Biochemist: The target is a winged helix-turn-helix domain-containing protein from a Thermoproteota archaeon.

Target sequence: MYRSKLQICIEILCALASNGAMNLMWLRTTVELEKTHLIQHLKLLTNHNLVEKQNLGSNNGVYVVTKRGLTVLKVVSPIIKEAHKIQLRDFKAISGVLTVAGY

Starting nanobody, numbered sequentially along the chain: EVQLVESGGGLVQAGGSLRLSCAASGRTSSIRITGWFRQAPGKERTFVARILSSDGSTYYADSVKGRFTISRDNAKNTVYLQMNSLKPEDTAIYYCAAYALLGPLQSSEYWGQGTQVTVSS

Folding the sequences together gives this model.
């Protein structure tokens, strides 16, 4: 199943919000992404201050969702859910018109 | 503060089955993710499977999909790995690992001592 960049970013934010700070290995298994793809999305999220990488005195840091990242989750969720409902309803209506017309 | 003990390893013929168990004790409510990893002689430790505490969702390495099943018994604080259709290349030490959140911004990972699985041809 393909996931949009937006879906992947939301999944990362949700994983960090629910599970707390996570290193790359555990985050990768949680959001089910290749290491390279996960790093690319984490770079996007850190550049926009939705996620922060913290070094804990080892070579492996952890990622944590920021206050701004949590705000994004709260604001975006109802909008995405409503947009999905509208899109699904419109798809069903259009399919019906095509079917009646013999397409 | 979390202890993990694996069991169920052993010698089995190719095509056979084994069930590994990972019993958790201590602050088990702090565990967010439990998984299995394996290490063949002379090779790096690799991911096998994991299960999330939140909703029980599972994820598998491609090499074991369709043959291995990870599951959890919450009453026993135990995670299982059912291994079917075993191949000689599945021979490894299998480690149980857990990711836990112990407090605000306090995360830890815990590892068991490992259990040997040997698959003979």
């Amino acid at each position: 199943m393909y996931r949009s960049k937006l879906q992947i970013c939301i999944e990362i934010l949700c994983a960090l919000a629910s599970n707390g700070a996570m290193n790359l290995m555990w985050l990768r298994t949680t959001v089910e992404l290749e290491k390279t793809h996960l790093i690319q999305h984490l770079k996007l999220l850190t550049n926009h201050n939705l996620v922060e990488k913290q070094n804990l005195g080892s070579n492996n840091g952890v990622y944590v969702v920021t206050k701004r990242g949590l705000t994004v989750l709260k604001v975006v969720s109802p909008i995405i859910k409503e947009a999905h409902k509208i899109q699904l309803r419109d798809f069903k209506a259009i399919s019906g018109v095509l079917t009646v017309a013999g397409y | 503060e979390v202890q993990l003990v694996e069991s169920g390893g052993g010698l089995v013929q190719a095509g056979g089955s084994l069930r590994l168990s990972c019993a958790a004790s201590g602050r088990t409510s702090s565990i967010r993710i439990t998984g299995w990893f394996r290490q063949a002689p002379g090779k790096e430790r690799t991911f096998v499977a994991r299960i999330l505490s939140s909703d029980g969702s599972t994820y598998y390495a491609d090499s074991v999909k369709g043959r291995f099943t990870i599951s959890r018994d919450n009453a026993k604080n135990t995670v299982y790995l059912q291994m079917n259709s075993l191949k000689p290349e599945d021979t490894a030490i299998y480690y149980c690992a857990a990711y836990a959140l112990l407090g605000p911004l306090q995360s830890s990972e815990y590892w068991g001592q490992g259990t040997q699985v040997t698959v003979s041809s």

Structural biologist: The structures and binding effects are all computed rather than measured, so they may be mistaken.

Biochemist: The nanobody's R50, in CDR2, hydrogen-bonds to the backbone of target T29 and T30 and forms a salt bridge with target E32. Does R50Y bring stronger predicted binding than the starting design, our first reference?

Structural biologist: No, predicted binding weakens, and no reliable pose emerges. Tyrosine lacks the charge to pair with E32, a likely cause.

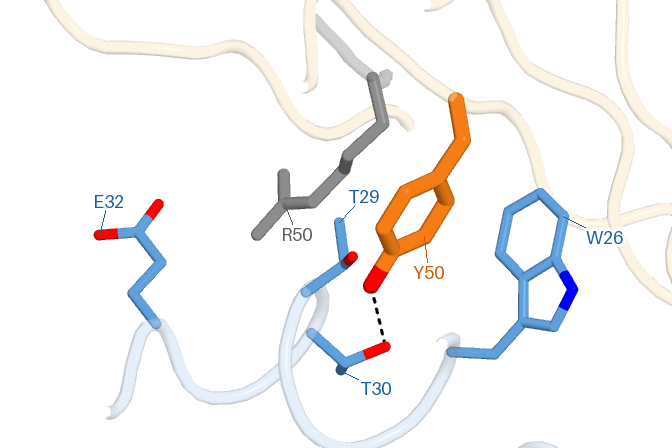
R50Y near target W26, T29, T30 and E32, with the old side chain gray, the new one orange and target residues blue. In every panel, a dashed line is a polar contact in that particular model; the description keeps to bonds found in a majority of the models.

Biochemist: In CDR3, L101 rests against target G20. Claim: L101Q is a better predicted binder than the reference. Agree or disagree?

Structural biologist: Disagree; it's about equal, so leucine stays. Glutamine touches target N19 as well as G20, and the spot seems not to need a hydrophobic side chain.

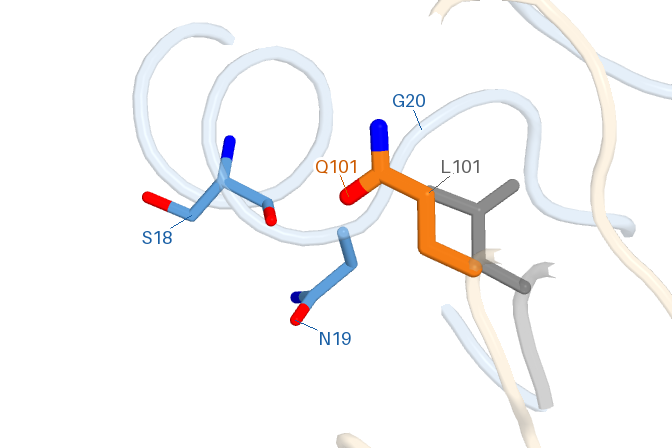
L101Q beside target S18, N19 and G20.

Biochemist: R32 in CDR1 grazes target S18 and N19, while L52 in CDR2 leans on target T30. Does R32S/L52N reduce predicted binding?

Structural biologist: Yes, sharply, and the pose becomes uncertain. Serine shortens the reach and asparagine replaces a nonpolar contact; either could be responsible.

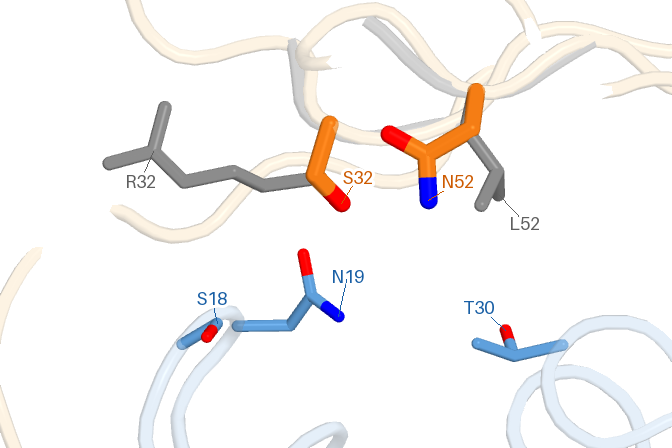
R32S/L52N overlaid on the reference pose near target S18, N19 and T30.

Biochemist: R32S/R50S changes that same lightly touching arginine and the one bonded to target T29, T30 and E32. Is predicted binding stronger or weaker?

Structural biologist: Much weaker, with no dependable pose. Serine probably cannot span R50's polar contacts, though R32S may share the blame.

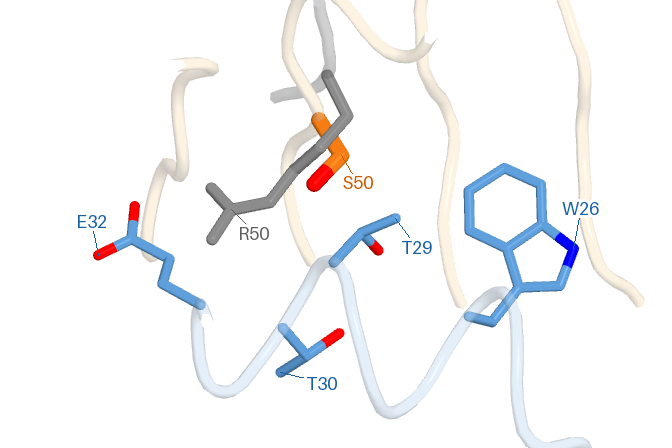
R50S near target W26, T29, T30 and E32.

Biochemist: Y59 in CDR2 lies against target T29 and E32, and L105 in CDR3 brushes target V64. Would Y59I/L105W disrupt binding in the prediction?

Structural biologist: Yes, binding is disrupted and the placement is unclear. Losing the flat ring at 59 or adding bulk at 105 could explain it.

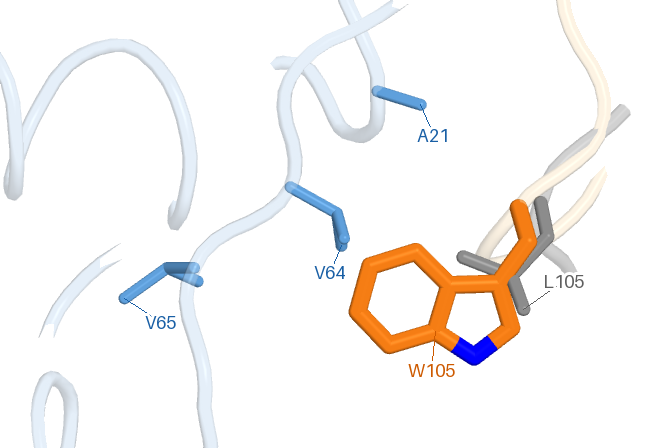
L105W overlaid on the reference pose near target A21, V64 and V65.

Biochemist: E109 in CDR3 hydrogen-bonds to target W26. Does E109I strengthen predicted binding?

Structural biologist: No, it weakens, without a trustworthy pose. Isoleucine's side chain cannot accept a hydrogen bond from the tryptophan ring, which probably matters.

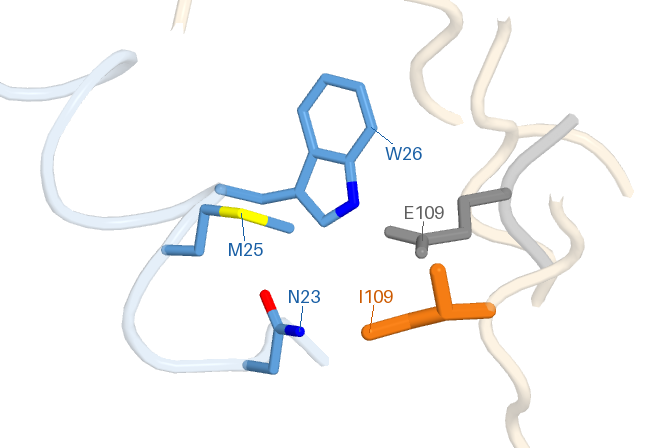
E109I near target N23, M25 and W26.

Biochemist: Y99 in CDR3 hydrogen-bonds to the backbone of target A21 and contacts target M22 and W26. Claim: Y99R is the better predicted binder. Agree?

Structural biologist: Agree, by a wide margin, and it becomes the reference. Arginine keeps those contacts. Meanwhile, binder I33 gains target N19, and binder L105 gains target A17 and a backbone-to-backbone hydrogen bond with A21. Replacing the rigid ring may let the loops settle closer.

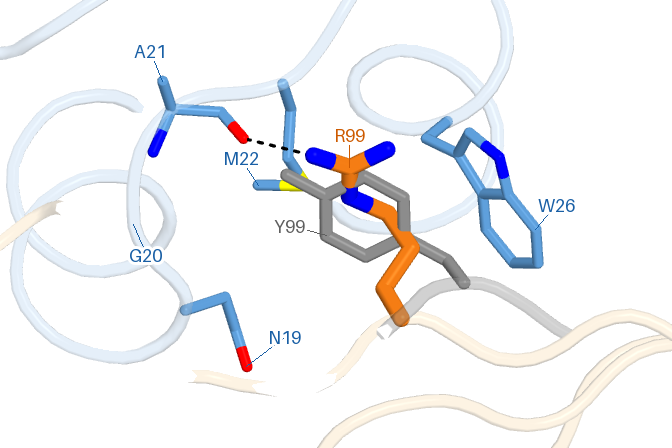
Y99R among target N19, G20, A21, M22 and W26.

Biochemist: E109 now lies against target W26 as well as bonding to it. Does E109D reduce predicted binding?

Structural biologist: Yes, greatly. Aspartate hydrogen-bonds to target N23 and W26, and other contacts appear, but binder I33 and L105 lose their recent gains. The shorter side chain may pull the interface out of alignment.

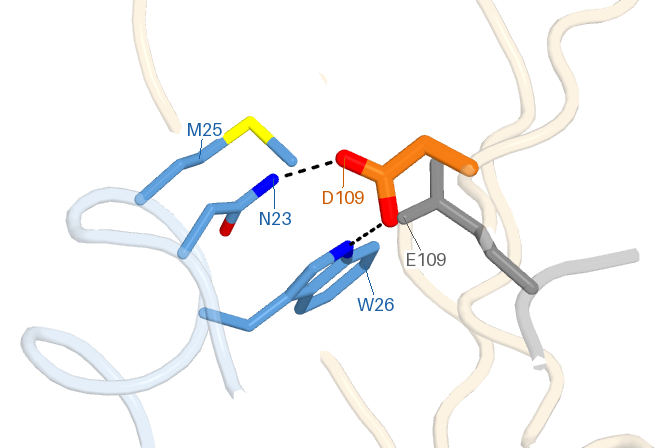
E109D near target N23, M25 and W26.

Biochemist: In this reference, L52 only skims target T30. Pick the word for L52M's predicted binding: stronger or weaker?

Structural biologist: Stronger, so L52M joins Y99R in the reference. Methionine settles against T30, probably because its longer, flexible chain closes the gap.

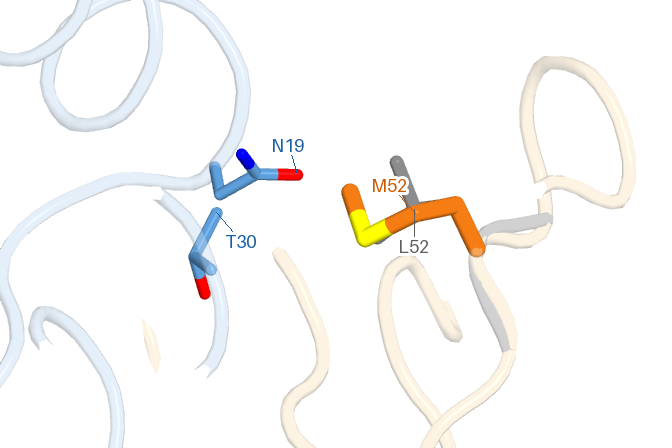
L52M near target N19 and T30, with the old binder overlaid on the new pose.

Biochemist: R50 still bonds to target T29, T30 and E32. Would R50T disrupt modelled binding?

Structural biologist: Yes, severely, leaving no convincing pose. Threonine is short and neutral, and like the tyrosine result, this points to a need for reach and positive charge.

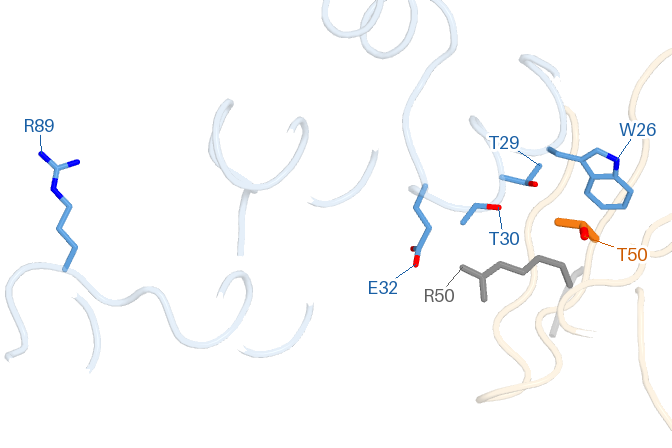
R50T near target W26, T29, T30, E32 and R89.

Biochemist: S57 in CDR2 grazes target R89, and Y59 covers target T29 and E32. Does S57G/Y59V bring stronger predicted binding?

Structural biologist: No, it weakens considerably. Glycine makes no lasting contact and valine keeps only E32. Binder E109 gains a bond to target N23, but R50 loses its salt bridge. The tyrosine may brace that bridge, although glycine could also loosen the loop.

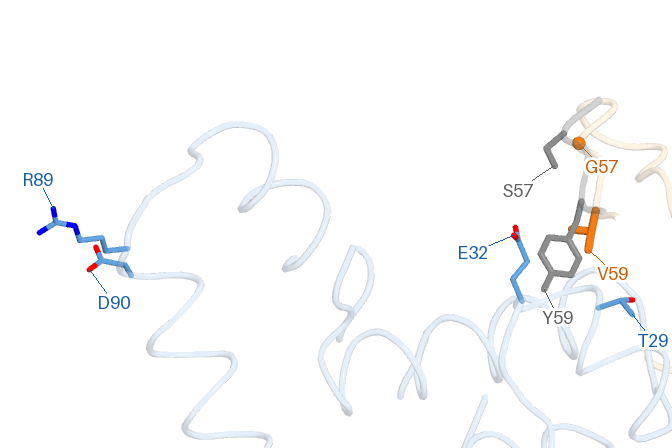
S57G/Y59V near target T29, E32, R89 and D90.

Biochemist: R32 now rests on target N19. Claim: R32D is predicted to bind better. Agree or disagree?

Structural biologist: Disagree; it binds far worse in the model, with an unresolved pose. Aspartate shortens the side chain and reverses its charge, and either might cost the N19 contact.

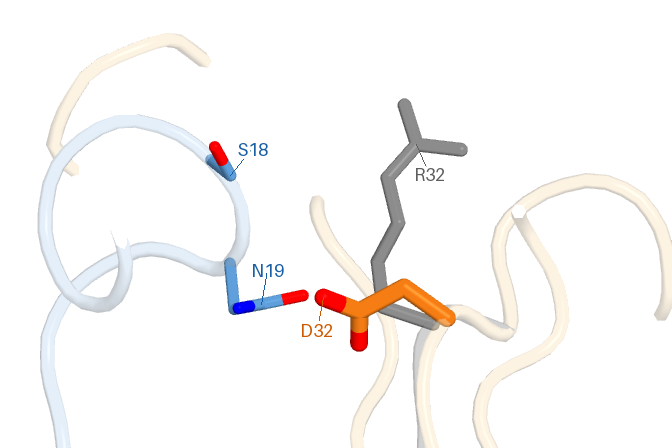
R32D overlaid on the reference pose near target S18 and N19.

Biochemist: Y59Q/S107N alters the tyrosine over target T29 and E32, plus a CDR3 serine that touches target G20 and bonds to the A21 backbone. Does it reduce predicted binding?

Structural biologist: Yes, heavily, and no pose is well supported. Glutamine lacks the ring, and asparagine may crowd the target's loop, but their effects can't be separated.

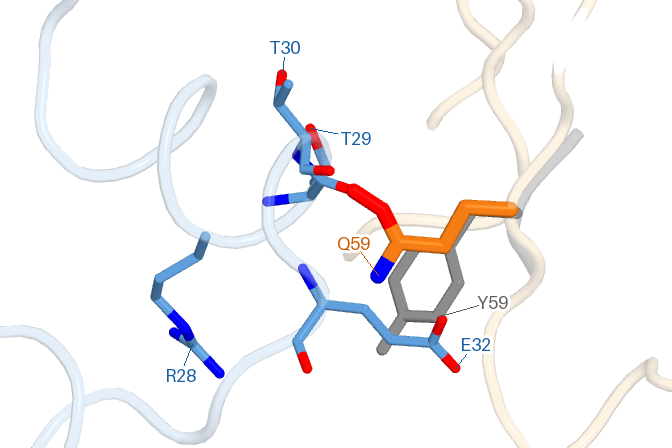
Y59Q near target R28, T29, T30 and E32.

Biochemist: In CDR3, A98 brushes target W26, while R99 bonds to target A21 and contacts M22 and W26. Is A98V/R99V predicted to be stronger or weaker?

Structural biologist: Stronger, and both edits enter the reference. V98 still only brushes W26, V99 keeps just W26, and binder E109 loses its packing there while retaining the hydrogen bond. The contacts don't explain the gain, and neither valine can be credited alone.

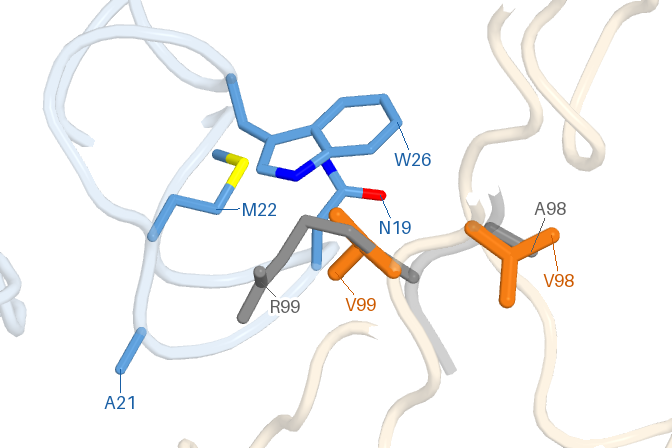
A98V/R99V near target N19, A21, M22 and W26.

Biochemist: V99 sits against target W26. Would V99Y, restoring the original residue, disrupt predicted binding?

Structural biologist: Yes, badly. Tyrosine bonds to the backbone of target N19 and A21 and touches M22 and W26. Yet binder R32 and I33 lose N19, and M52 loses target T30. The ring seems to hold the other loops away, consistent with the earlier gain from removing it.

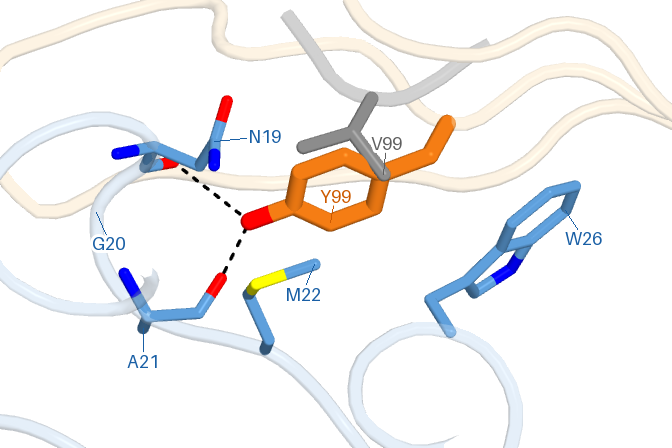
V99Y among target N19, G20, A21, M22 and W26.

Biochemist: M52 contacts target T30, and E109 bonds to target W26. Does M52Y/E109L strengthen predicted binding?

Structural biologist: No, it falls steeply, and the docking is doubtful. Leucine removes the hydrogen-bond acceptor, as isoleucine did, and tyrosine may also be too bulky at 52.

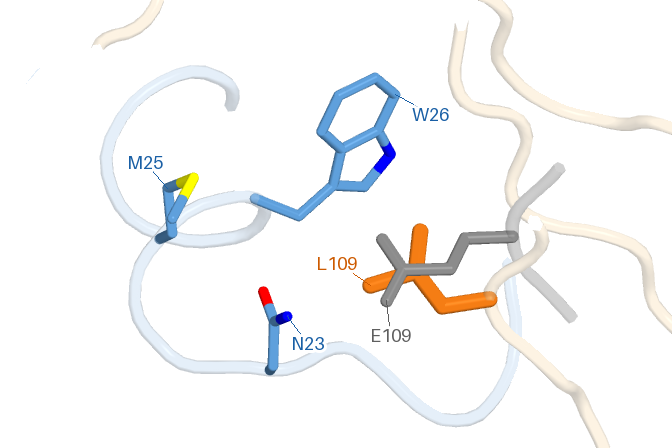
E109L near target N23, M25 and W26.

Biochemist: R50 holds target T29, T30 and E32, while L105 nestles against target A17 and V65 and pairs backbones with A21. Claim: R50Y/L105I is a better predicted binder. Agree?

Structural biologist: Disagree; it's much worse, with no credible pose. R50Y was already unfavorable alone, so this says little about isoleucine at 105.

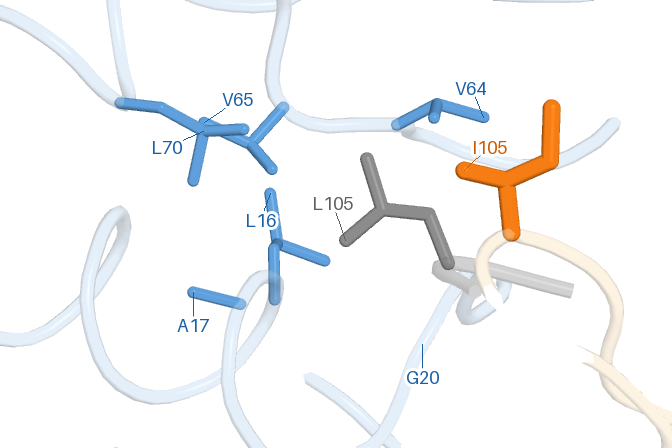
L105I overlaid on the reference pose near target L16, A17, G20, V64, V65 and L70.

Biochemist: In CDR1, R32 contacts target N19, and T34 just reaches target W26. Does R32H/T34S reduce predicted binding?

Structural biologist: Yes, substantially. Histidine hydrogen-bonds to target N19 and the S18 backbone, while serine has no persistent contact. Those changes don't readily explain so large a drop, and either edit may be responsible.

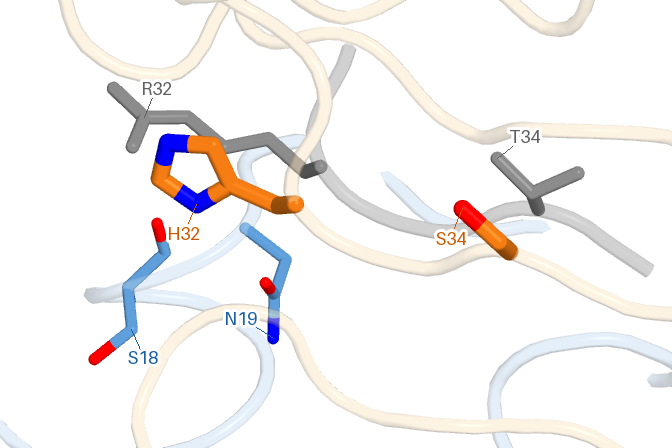
R32H/T34S near target S18 and N19.

Biochemist: Which design comes out best overall?

Structural biologist: The one carrying L52M/A98V/Y99V, predicted to bind far better than the start, with a confidently modelled interface.

Its sequence is: EVQLVESGGGLVQAGGSLRLSCAASGRTSSIRITGWFRQAPGKERTFVARIMSSDGSTYYADSVKGRFTISRDNAKNTVYLQMNSLKPEDTAIYYCAVVALLGPLQSSEYWGQGTQVTVSS

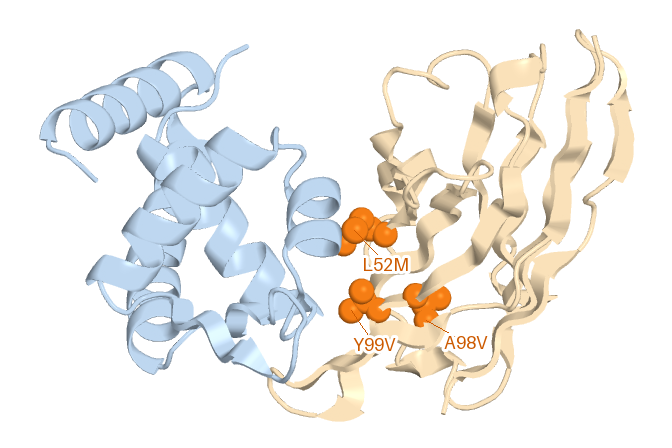
The final complex, with the target pale blue, the binder pale orange and side chains differing from the start as orange spheres.

Biochemist: So what does this target want from a binder?

Structural biologist: The predictions favor nonpolar surface around target M25 and W26, supplied by binder I33, F37, A97, V99 and W111, with glutamate at 109 hydrogen-bonding to W26. For target T29, T30 and E32, they favor a long, positive arginine at 50 and a flexible methionine at 52, alongside the rings of binder F47 and Y59. Along target A17 to A21, the favored design keeps binder R32 against N19, with L105 and S107 bonding to the A21 backbone. Support for Y59, L105 and S107 comes only from combined edits, while position 101 tolerates glutamine.

The predictions argue against replacing R50, shortening E109 or making it hydrophobic, and placing aspartate at 32 or tyrosine at 99. They favor keeping all three loops seated together over adding a local hydrogen bond at the expense of contacts elsewhere.